Minibinder design against a tail fiber protein

The target is a tail fiber protein with this sequence: MSVIGSKVGRLDIRLVRGDSQRVGGRWRRHNRRTGQITPVDLTGWGGTLELRSPDGGEQWYAQSCQTMSTDGCAIADIPATALTAPVWAVRRSGQWKISVTNTATGTRKTIAWGYWTLSA

The starting binder is: DEDEEYEGVYQIFEYFIEFDSKYKLPKGWRLVLYDEDGNVVKTWDTNTVTIPNGNYTLRWEKAQ

The predicted pose of the binder on its target:
């Protein structure tokens, strides 16, 4: 069940070593007074996908988002080669997040996050 | 009204997940969304899904 509000939920996902994969989030605003739903235009923002250690304390992987849209989307295209180095034989789970940054102000917002596991 | 924007405007988040750019689930498999209690919330026959905000686990599983 989705919850309308300011808090990002948690989506746990399984990533597959050696596959191309896309992960992203969408950010919109709901004016409850008028019923209006308006996307946040992210075309001027930067976006980052991070895969972090299980406790979130260490960044193990980062890449930019390839899609930053007027519809509020920030989507990272994870290449098939991203998680194939030998260290990923032991890095099998952790936290992921999509963060967007307004490059003019430095304002940063996490718009999607959860736990990942790596199969294969 | 700008004063009400902060108080009366809430954030809506969604997830976009795609497992493969050519993406097809293996034959006989589906994507299944589970809530925190382990209940199935939704299933899809596709590899690309948009998921409303919430606390979920997304898995792919053999169709029954």
């Amino acid at each position: 069940m989705s919850v309308i509000g300011s808090k990002v939920g948690r989506l746990d996902i399984r990533l597959v070593r050696g596959d191309s994969q896309r992960v992203g989030g969408r950010w919109r605003r709901h004016n409850r007074r008028t019923g209006q739903i308006t996307p946040v235009d992210l075309t001027g923002w930067g976006g980052t996908l991070e895969l972090r250690s299980p406790d979130g304390g260490e960044q193990w992987y980062a890449q930019s988002c390839q899609t930053m849209s007027t519809d509020g989307c920030a989507i990272a295209d994870i290449p098939a080669t991203a998680l194939t180095a030998p260290v990923w034989a032991v890095r099998r789970s952790g936290q992921w997040k999509i963060s967007v940054t307004n490059t003019a102000t430095g304002t940063r917002k996490t718009i999607a996050w959860g736990y990942w596991t790596l199969s294969a | 009204d700008e004063d009400e924007e902060y108080e009366g405007v809430y954030q809506i988040f969604e997830y976009f997940i795609e497992f493969d750019s050519k993406y097809k689930l293996p034959k006989g498999w589906r994507l299944v969304l589970y809530d925190e209690d382990g209940n199935v919330v939704k299933t899809w026959d596709t590899n690309t899904v948009t998921i409303p905000n919430g606390n979920y686990t997304l898995r792919w599983e053999k169709a029954q």

None of these binders has been made or tested, so all structures and binding outcomes are predictions.

Against the starting design, the first incumbent, changing the binder's glutamate 14 to threonine is predicted to lose on binding. Glu14, on the binder's first strand, forms salt bridges with target Arg26 and Arg28. The variant cannot be placed reliably, but a short, neutral threonine presumably serves those arginines poorly.

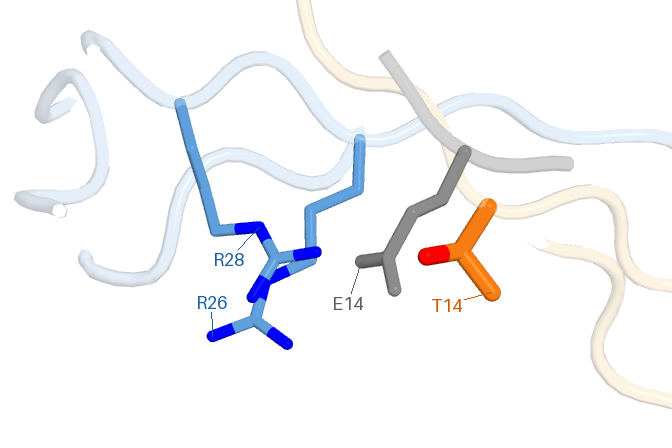
Glutamate 14 to threonine beside target Arg26 and Arg28, with the old side chain gray, the new one orange and the target blue. Throughout, dashed lines are the polar contacts of just the one model drawn; some don't hold up in repeat predictions, and the text doesn't count them.

If the binder changes tyrosine 15 to leucine, phenylalanine 16 to threonine and glutamate 18 to glutamine, the complex is expected to form less readily. In the incumbent, Tyr15 rests against target Leu11, Trp96 and Ala112, Phe16 covers target Gly24 and Ile75, and Glu18 pairs with target Arg22. Two rings and a charge go together, and without a dependable structure the blame cannot be divided.

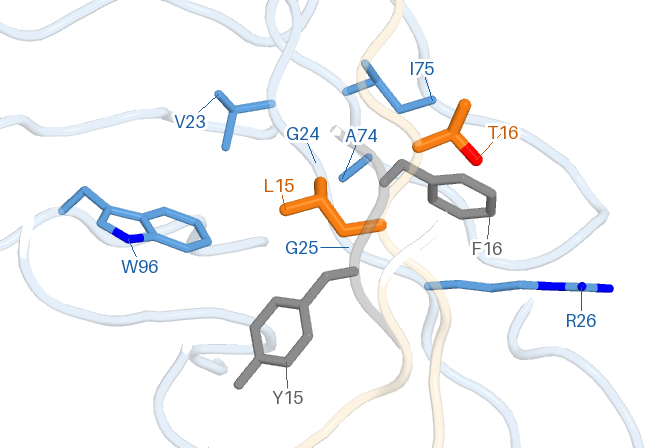
Tyrosine 15 to leucine and phenylalanine 16 to threonine, overlaid on the incumbent near target Gly24, Ile75 and Trp96.

Next come glutamate 14 to aspartate and tyrosine 15 to glutamine, and their predicted consequence for complex formation is a loss. The new contacts are uncertain. Aspartate keeps the charge but may fall short of the target's arginines, while glutamine offers no ring to the hydrophobic patch around target Leu11.

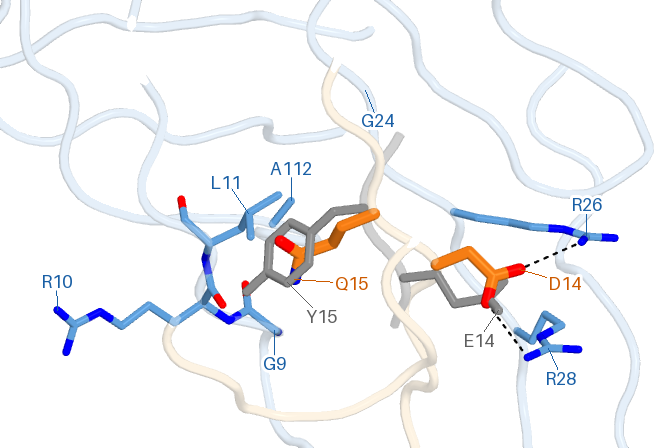
Glutamate 14 to aspartate and tyrosine 15 to glutamine, with target Leu11, Arg26 and Arg28.

Against the incumbent, combining glycine 8 to glutamate, tyrosine 15 to aspartate and glutamate 18 to glutamine loses on predicted binding. The binder's Gly8, in a loop, makes a backbone hydrogen bond with target Arg32. No trustworthy arrangement emerges, though placing a charge on the hydrophobic patch and giving up the salt bridge to target Arg22 are both plausible costs.

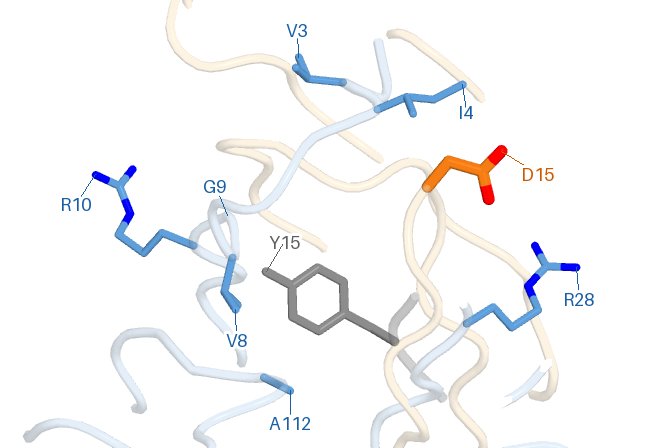
Tyrosine 15 to aspartate, overlaid on the incumbent near target Gly9, Arg10 and Ala112.

With aspartate 1 to alanine, tyrosine 15 to isoleucine and phenylalanine 16 to glycine, the complex is predicted to form less readily. The binder's Asp1 has no lasting contact, so suspicion falls on the two missing rings, and glycine may also loosen the strand. How this variant sits is unresolved.

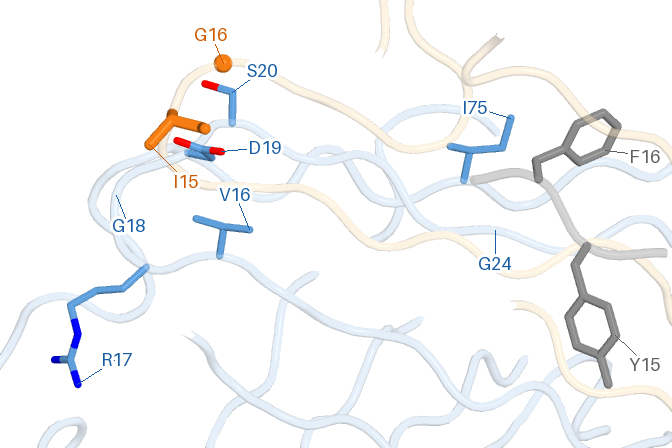
Tyrosine 15 to isoleucine and phenylalanine 16 to glycine, overlaid on the incumbent with target Gly24 and Ile75.

Phenylalanine 16 to methionine, on its own, makes no real difference to computed complex formation. Methionine keeps the backbone hydrogen bond to target Gly24 and the packing against Gly24, Gly25, Cys73 and Ile75, losing only the touch on Arg26. A sizeable hydrophobic side chain seems sufficient here, with or without a ring. The incumbent stays.

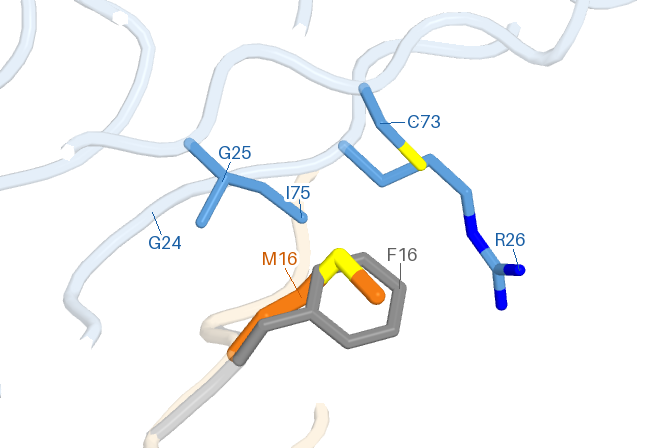
Phenylalanine 16 to methionine among target Gly24, Gly25, Arg26, Cys73 and Ile75.

Valine 9 to arginine with aspartate 20 to tyrosine is predicted to lose to the incumbent on binding. The binder's Val9 lies against target Arg29 and Asn31, and its Asp20 pairs through the backbone with target Ser20. The new arginine could be repelled by target Arg29, but the variant's placement is too uncertain to confirm this.

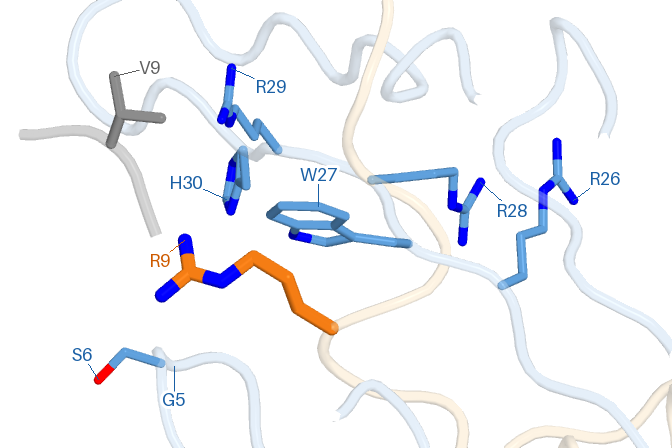
Valine 9 to arginine, overlaid on the incumbent near target Arg28, Arg29 and His30.

If the binder takes valine 9 to tyrosine, glutamate 14 to alanine and phenylalanine 16 to leucine, the complex is expected to form less readily. There is no reliable structure to inspect. Alanine cannot make salt bridges with target Arg26 and Arg28, which echoes the first step, although the other substitutions may contribute.

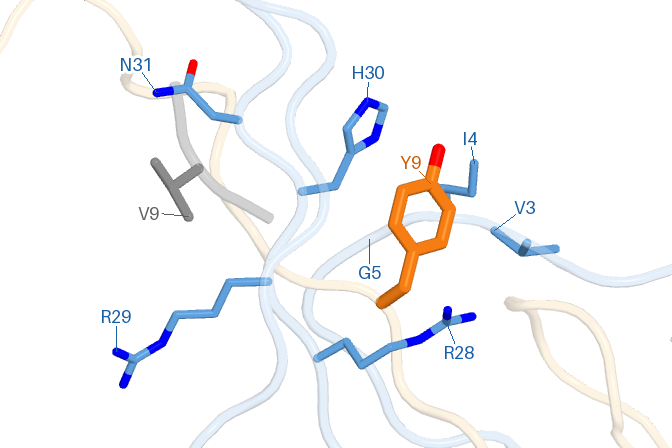
Valine 9 to tyrosine, overlaid on the incumbent near target Arg29, His30 and Asn31.

For tyrosine 10 to glutamate with threonine 50 to isoleucine, the predicted effect on complex formation is a gain. The binder's Glu10 keeps the backbone pairing with target His30 and trades tyrosine's hydrogen bond to Arg32 for one to His30. Ile50, on the binder's fourth strand, reaches target Arg26, where threonine had no steady contact. An acid probably suits this basic stretch, and isoleucine can lie along an arginine's aliphatic stem, so either could be responsible. Both enter the new incumbent.

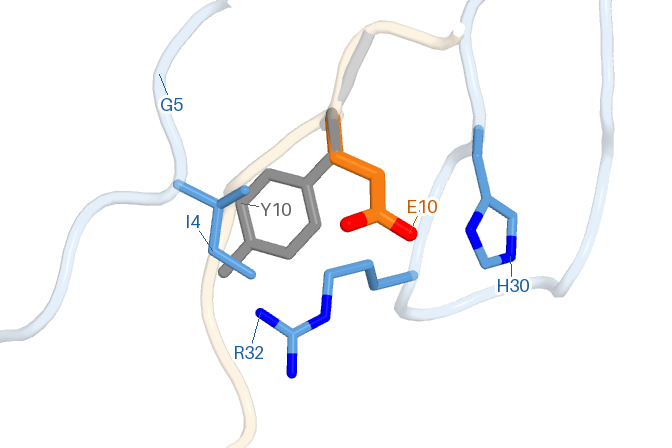
Tyrosine 10 to glutamate beside target Ile4, His30 and Arg32.

Against this incumbent, glycine 8 to aspartate with tyrosine 15 to phenylalanine ties on predicted binding. The binder's Asp8 gains a salt bridge to target Arg33, which glycine only grazes. Its Phe15 keeps the ring's packing but lacks the hydroxyl that bonds to the backbone of target Gly9 and Arg10. The effects may be small or may cancel, and this variant is not carried forward.

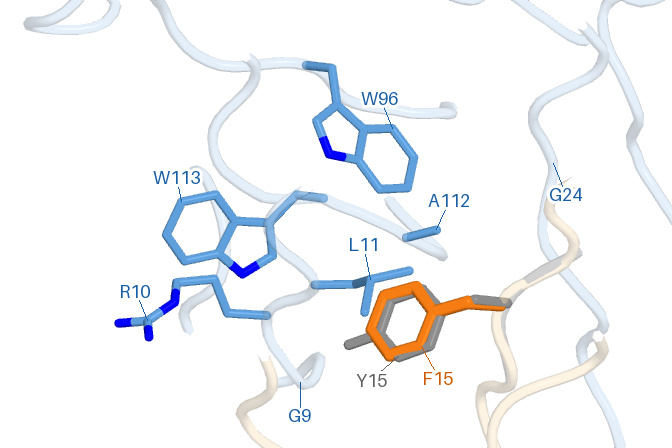
Tyrosine 15 to phenylalanine among target Gly9, Arg10, Leu11, Trp96 and Ala112.

After glutamate 10 to valine, isoleucine 12 to valine and glutamate 18 to aspartate, the complex is predicted to form less readily. With no credible placement, the reasons are inferred. The binder's Val10 cannot make a side-chain hydrogen bond to target His30, Val12 offers less surface to target Arg28, His30 and Ile37, and Asp18 has less reach toward target Arg22.

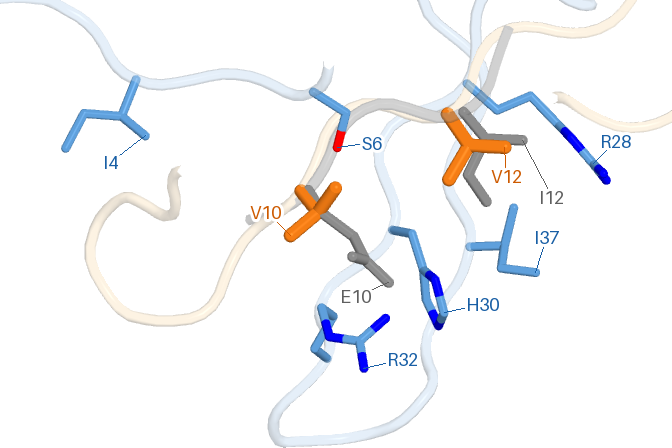
Glutamate 10 to valine and isoleucine 12 to valine, with target Arg28, His30, Arg32 and Ile37.

Isoleucine 17 to tyrosine brings a computed gain in complex formation. Isoleucine touches target Leu11, Ile13 and Val23, whereas tyrosine keeps only Ile13 and adds a hydrogen bond to the backbone of target Arg14. Nearby, the binder's Phe19 settles against target Val16 and Asp19. This lone substitution earns the credit, probably because the long ring carries a hydroxyl to the target's backbone, and it joins the incumbent.

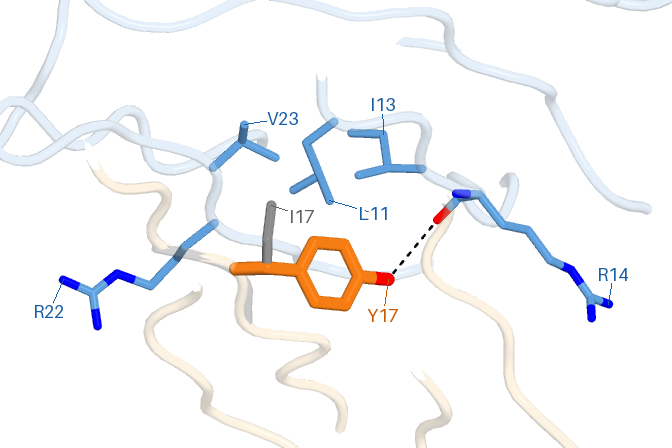
Isoleucine 17 to tyrosine near target Leu11, Ile13, Arg14 and Val23.

Against the incumbent, tyrosine 17 to phenylalanine with asparagine 55 to tryptophan is predicted to lose heavily on binding. The binder's Phe17 still touches target Ile13 but drops the hydrogen bond to Arg14. Trp55, on the binder's fifth strand, touches target Arg10 without asparagine's bond to its backbone. Packing seems a poor replacement for these polar links, though their separate worth is unknown.

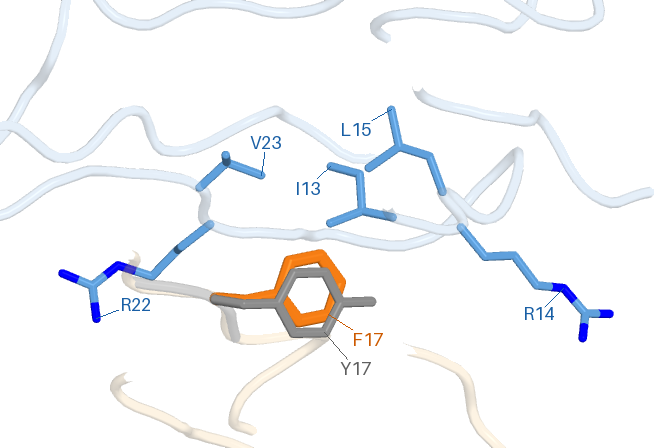
Tyrosine 17 to phenylalanine near target Ile13, Arg14 and Val23.

If the binder changes glutamate 7 to aspartate, tyrosine 15 to phenylalanine and isoleucine 51 to valine, the complex is expected to form more readily. In the binder, Asp7 gives up a loop contact with target Arg33, Phe15 keeps its packing without the hydroxyl's bonds, and Val51 touches target Leu11 as isoleucine does. The binder's Asn53 regains a hydrogen bond to the backbone of target Gly9. These contacts do not clearly explain the gain. All three substitutions are carried forward.

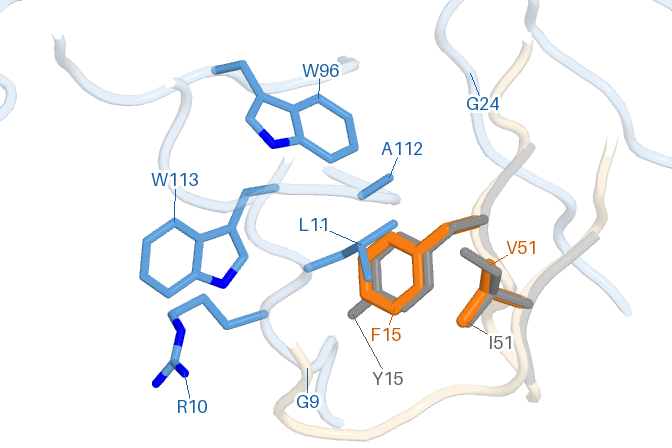
Tyrosine 15 to phenylalanine and isoleucine 51 to valine, with target Gly9, Leu11, Trp96 and Ala112.

For isoleucine 12 to valine with glutamate 14 to leucine, the predicted consequence is a large loss in complex formation. The binder shifts, and neither position holds its contacts, including the backbone pairing with target Arg28 and Arg26. Neighboring links to target Trp27, Arg29 and Arg32 also go. Removing the salt bridges while trimming the packing may unseat this part of the strand.

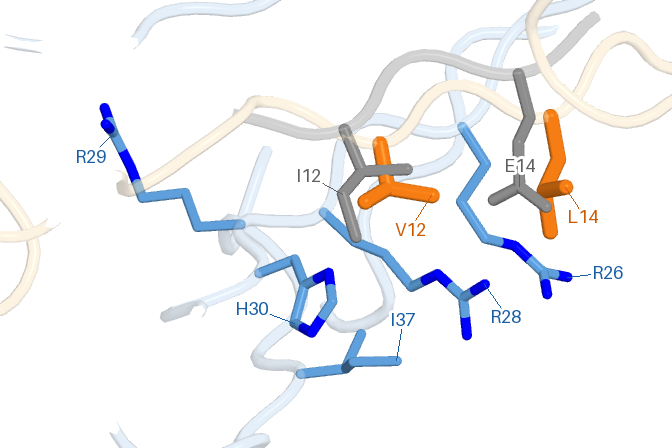
Isoleucine 12 to valine and glutamate 14 to leucine, with target Arg26, Arg28, His30 and Ile37.

Against the incumbent, glutamate 18 to arginine with asparagine 55 to tyrosine loses by a wide margin on modelled binding. The binder's Arg18 keeps its backbone pairing with target Arg22, but the salt bridge becomes a meeting of like charges. Its Tyr55 lies against target Gly9 and Arg10 and forfeits the hydrogen bond. Either or both could account for the drop.

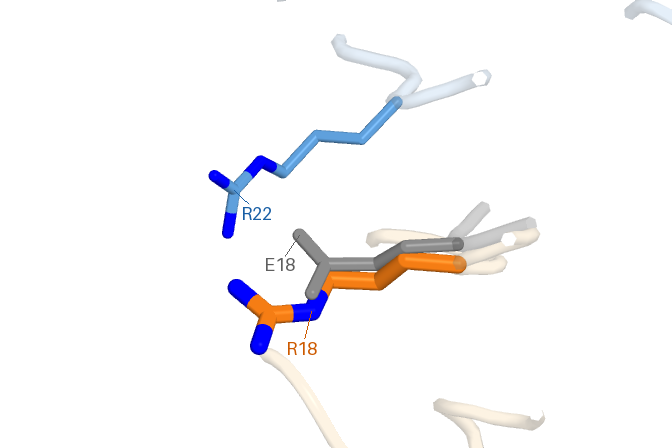
Glutamate 18 to arginine beside target Arg22.

With isoleucine 12 to asparagine and asparagine 55 to histidine, the complex is predicted to form far less readily. The binder's polar Asn12 stays paired with target Arg28 but no longer packs against His30 and Ile37. Its His55 touches target Arg10 without bonding to the backbone. Every replacement of the binder's Asn55 loses that bond and fares badly, although none is tried alone.

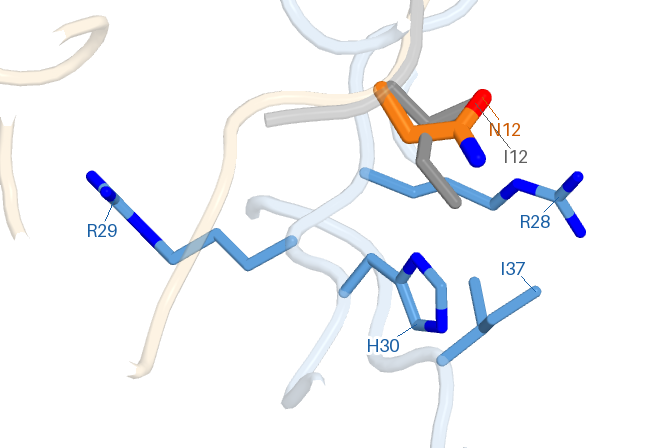
Isoleucine 12 to asparagine near target Arg28, His30 and Ile37.

The best design carries Asp7, Glu10, Phe15, Tyr17, Ile50 and Val51, and is predicted to bind far better than the start, with a confidently modelled interface. Its sequence is: DEDEEYDGVEQIFEFFYEFDSKYKLPKGWRLVLYDEDGNVVKTWDTNTVIVPNGNYTLRWEKAQ

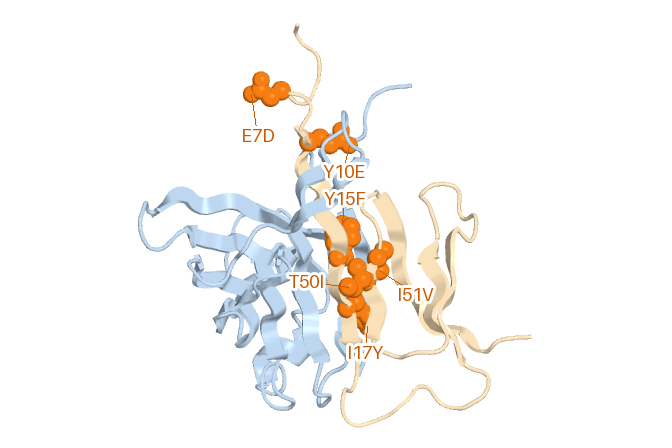
The whole final complex, with the target pale blue, the binder pale orange and side chains that differ from the start as orange spheres.

The predictions favor a binder that pairs backbone to backbone with two stretches of this target: Ser20 to Arg32 through the binder's first strand and flanking loops, and Arg10 to Asp12 through its fifth strand. Along the first, they favor glutamates at binder positions 10, 14 and 18, facing target His30, the Arg26 and Arg28 pair, and Arg22 respectively. The evidence is most direct for position 14.

Between those acids, the favored binder has isoleucine at 12, an aromatic ring at 15 with the hydroxyl optional, and phenylalanine or methionine at 16. Its Tyr17 and Asn55 supply hydrogen bonds to the target's backbone, while Ile50 and Val51 provide aliphatic packing. Judging mostly from combined substitutions, the predictions argue against neutralizing or reversing the acids, putting small or polar side chains at 12, 15 or 16, and exchanging the hydrogen bonds at 17 and 55 for packing alone.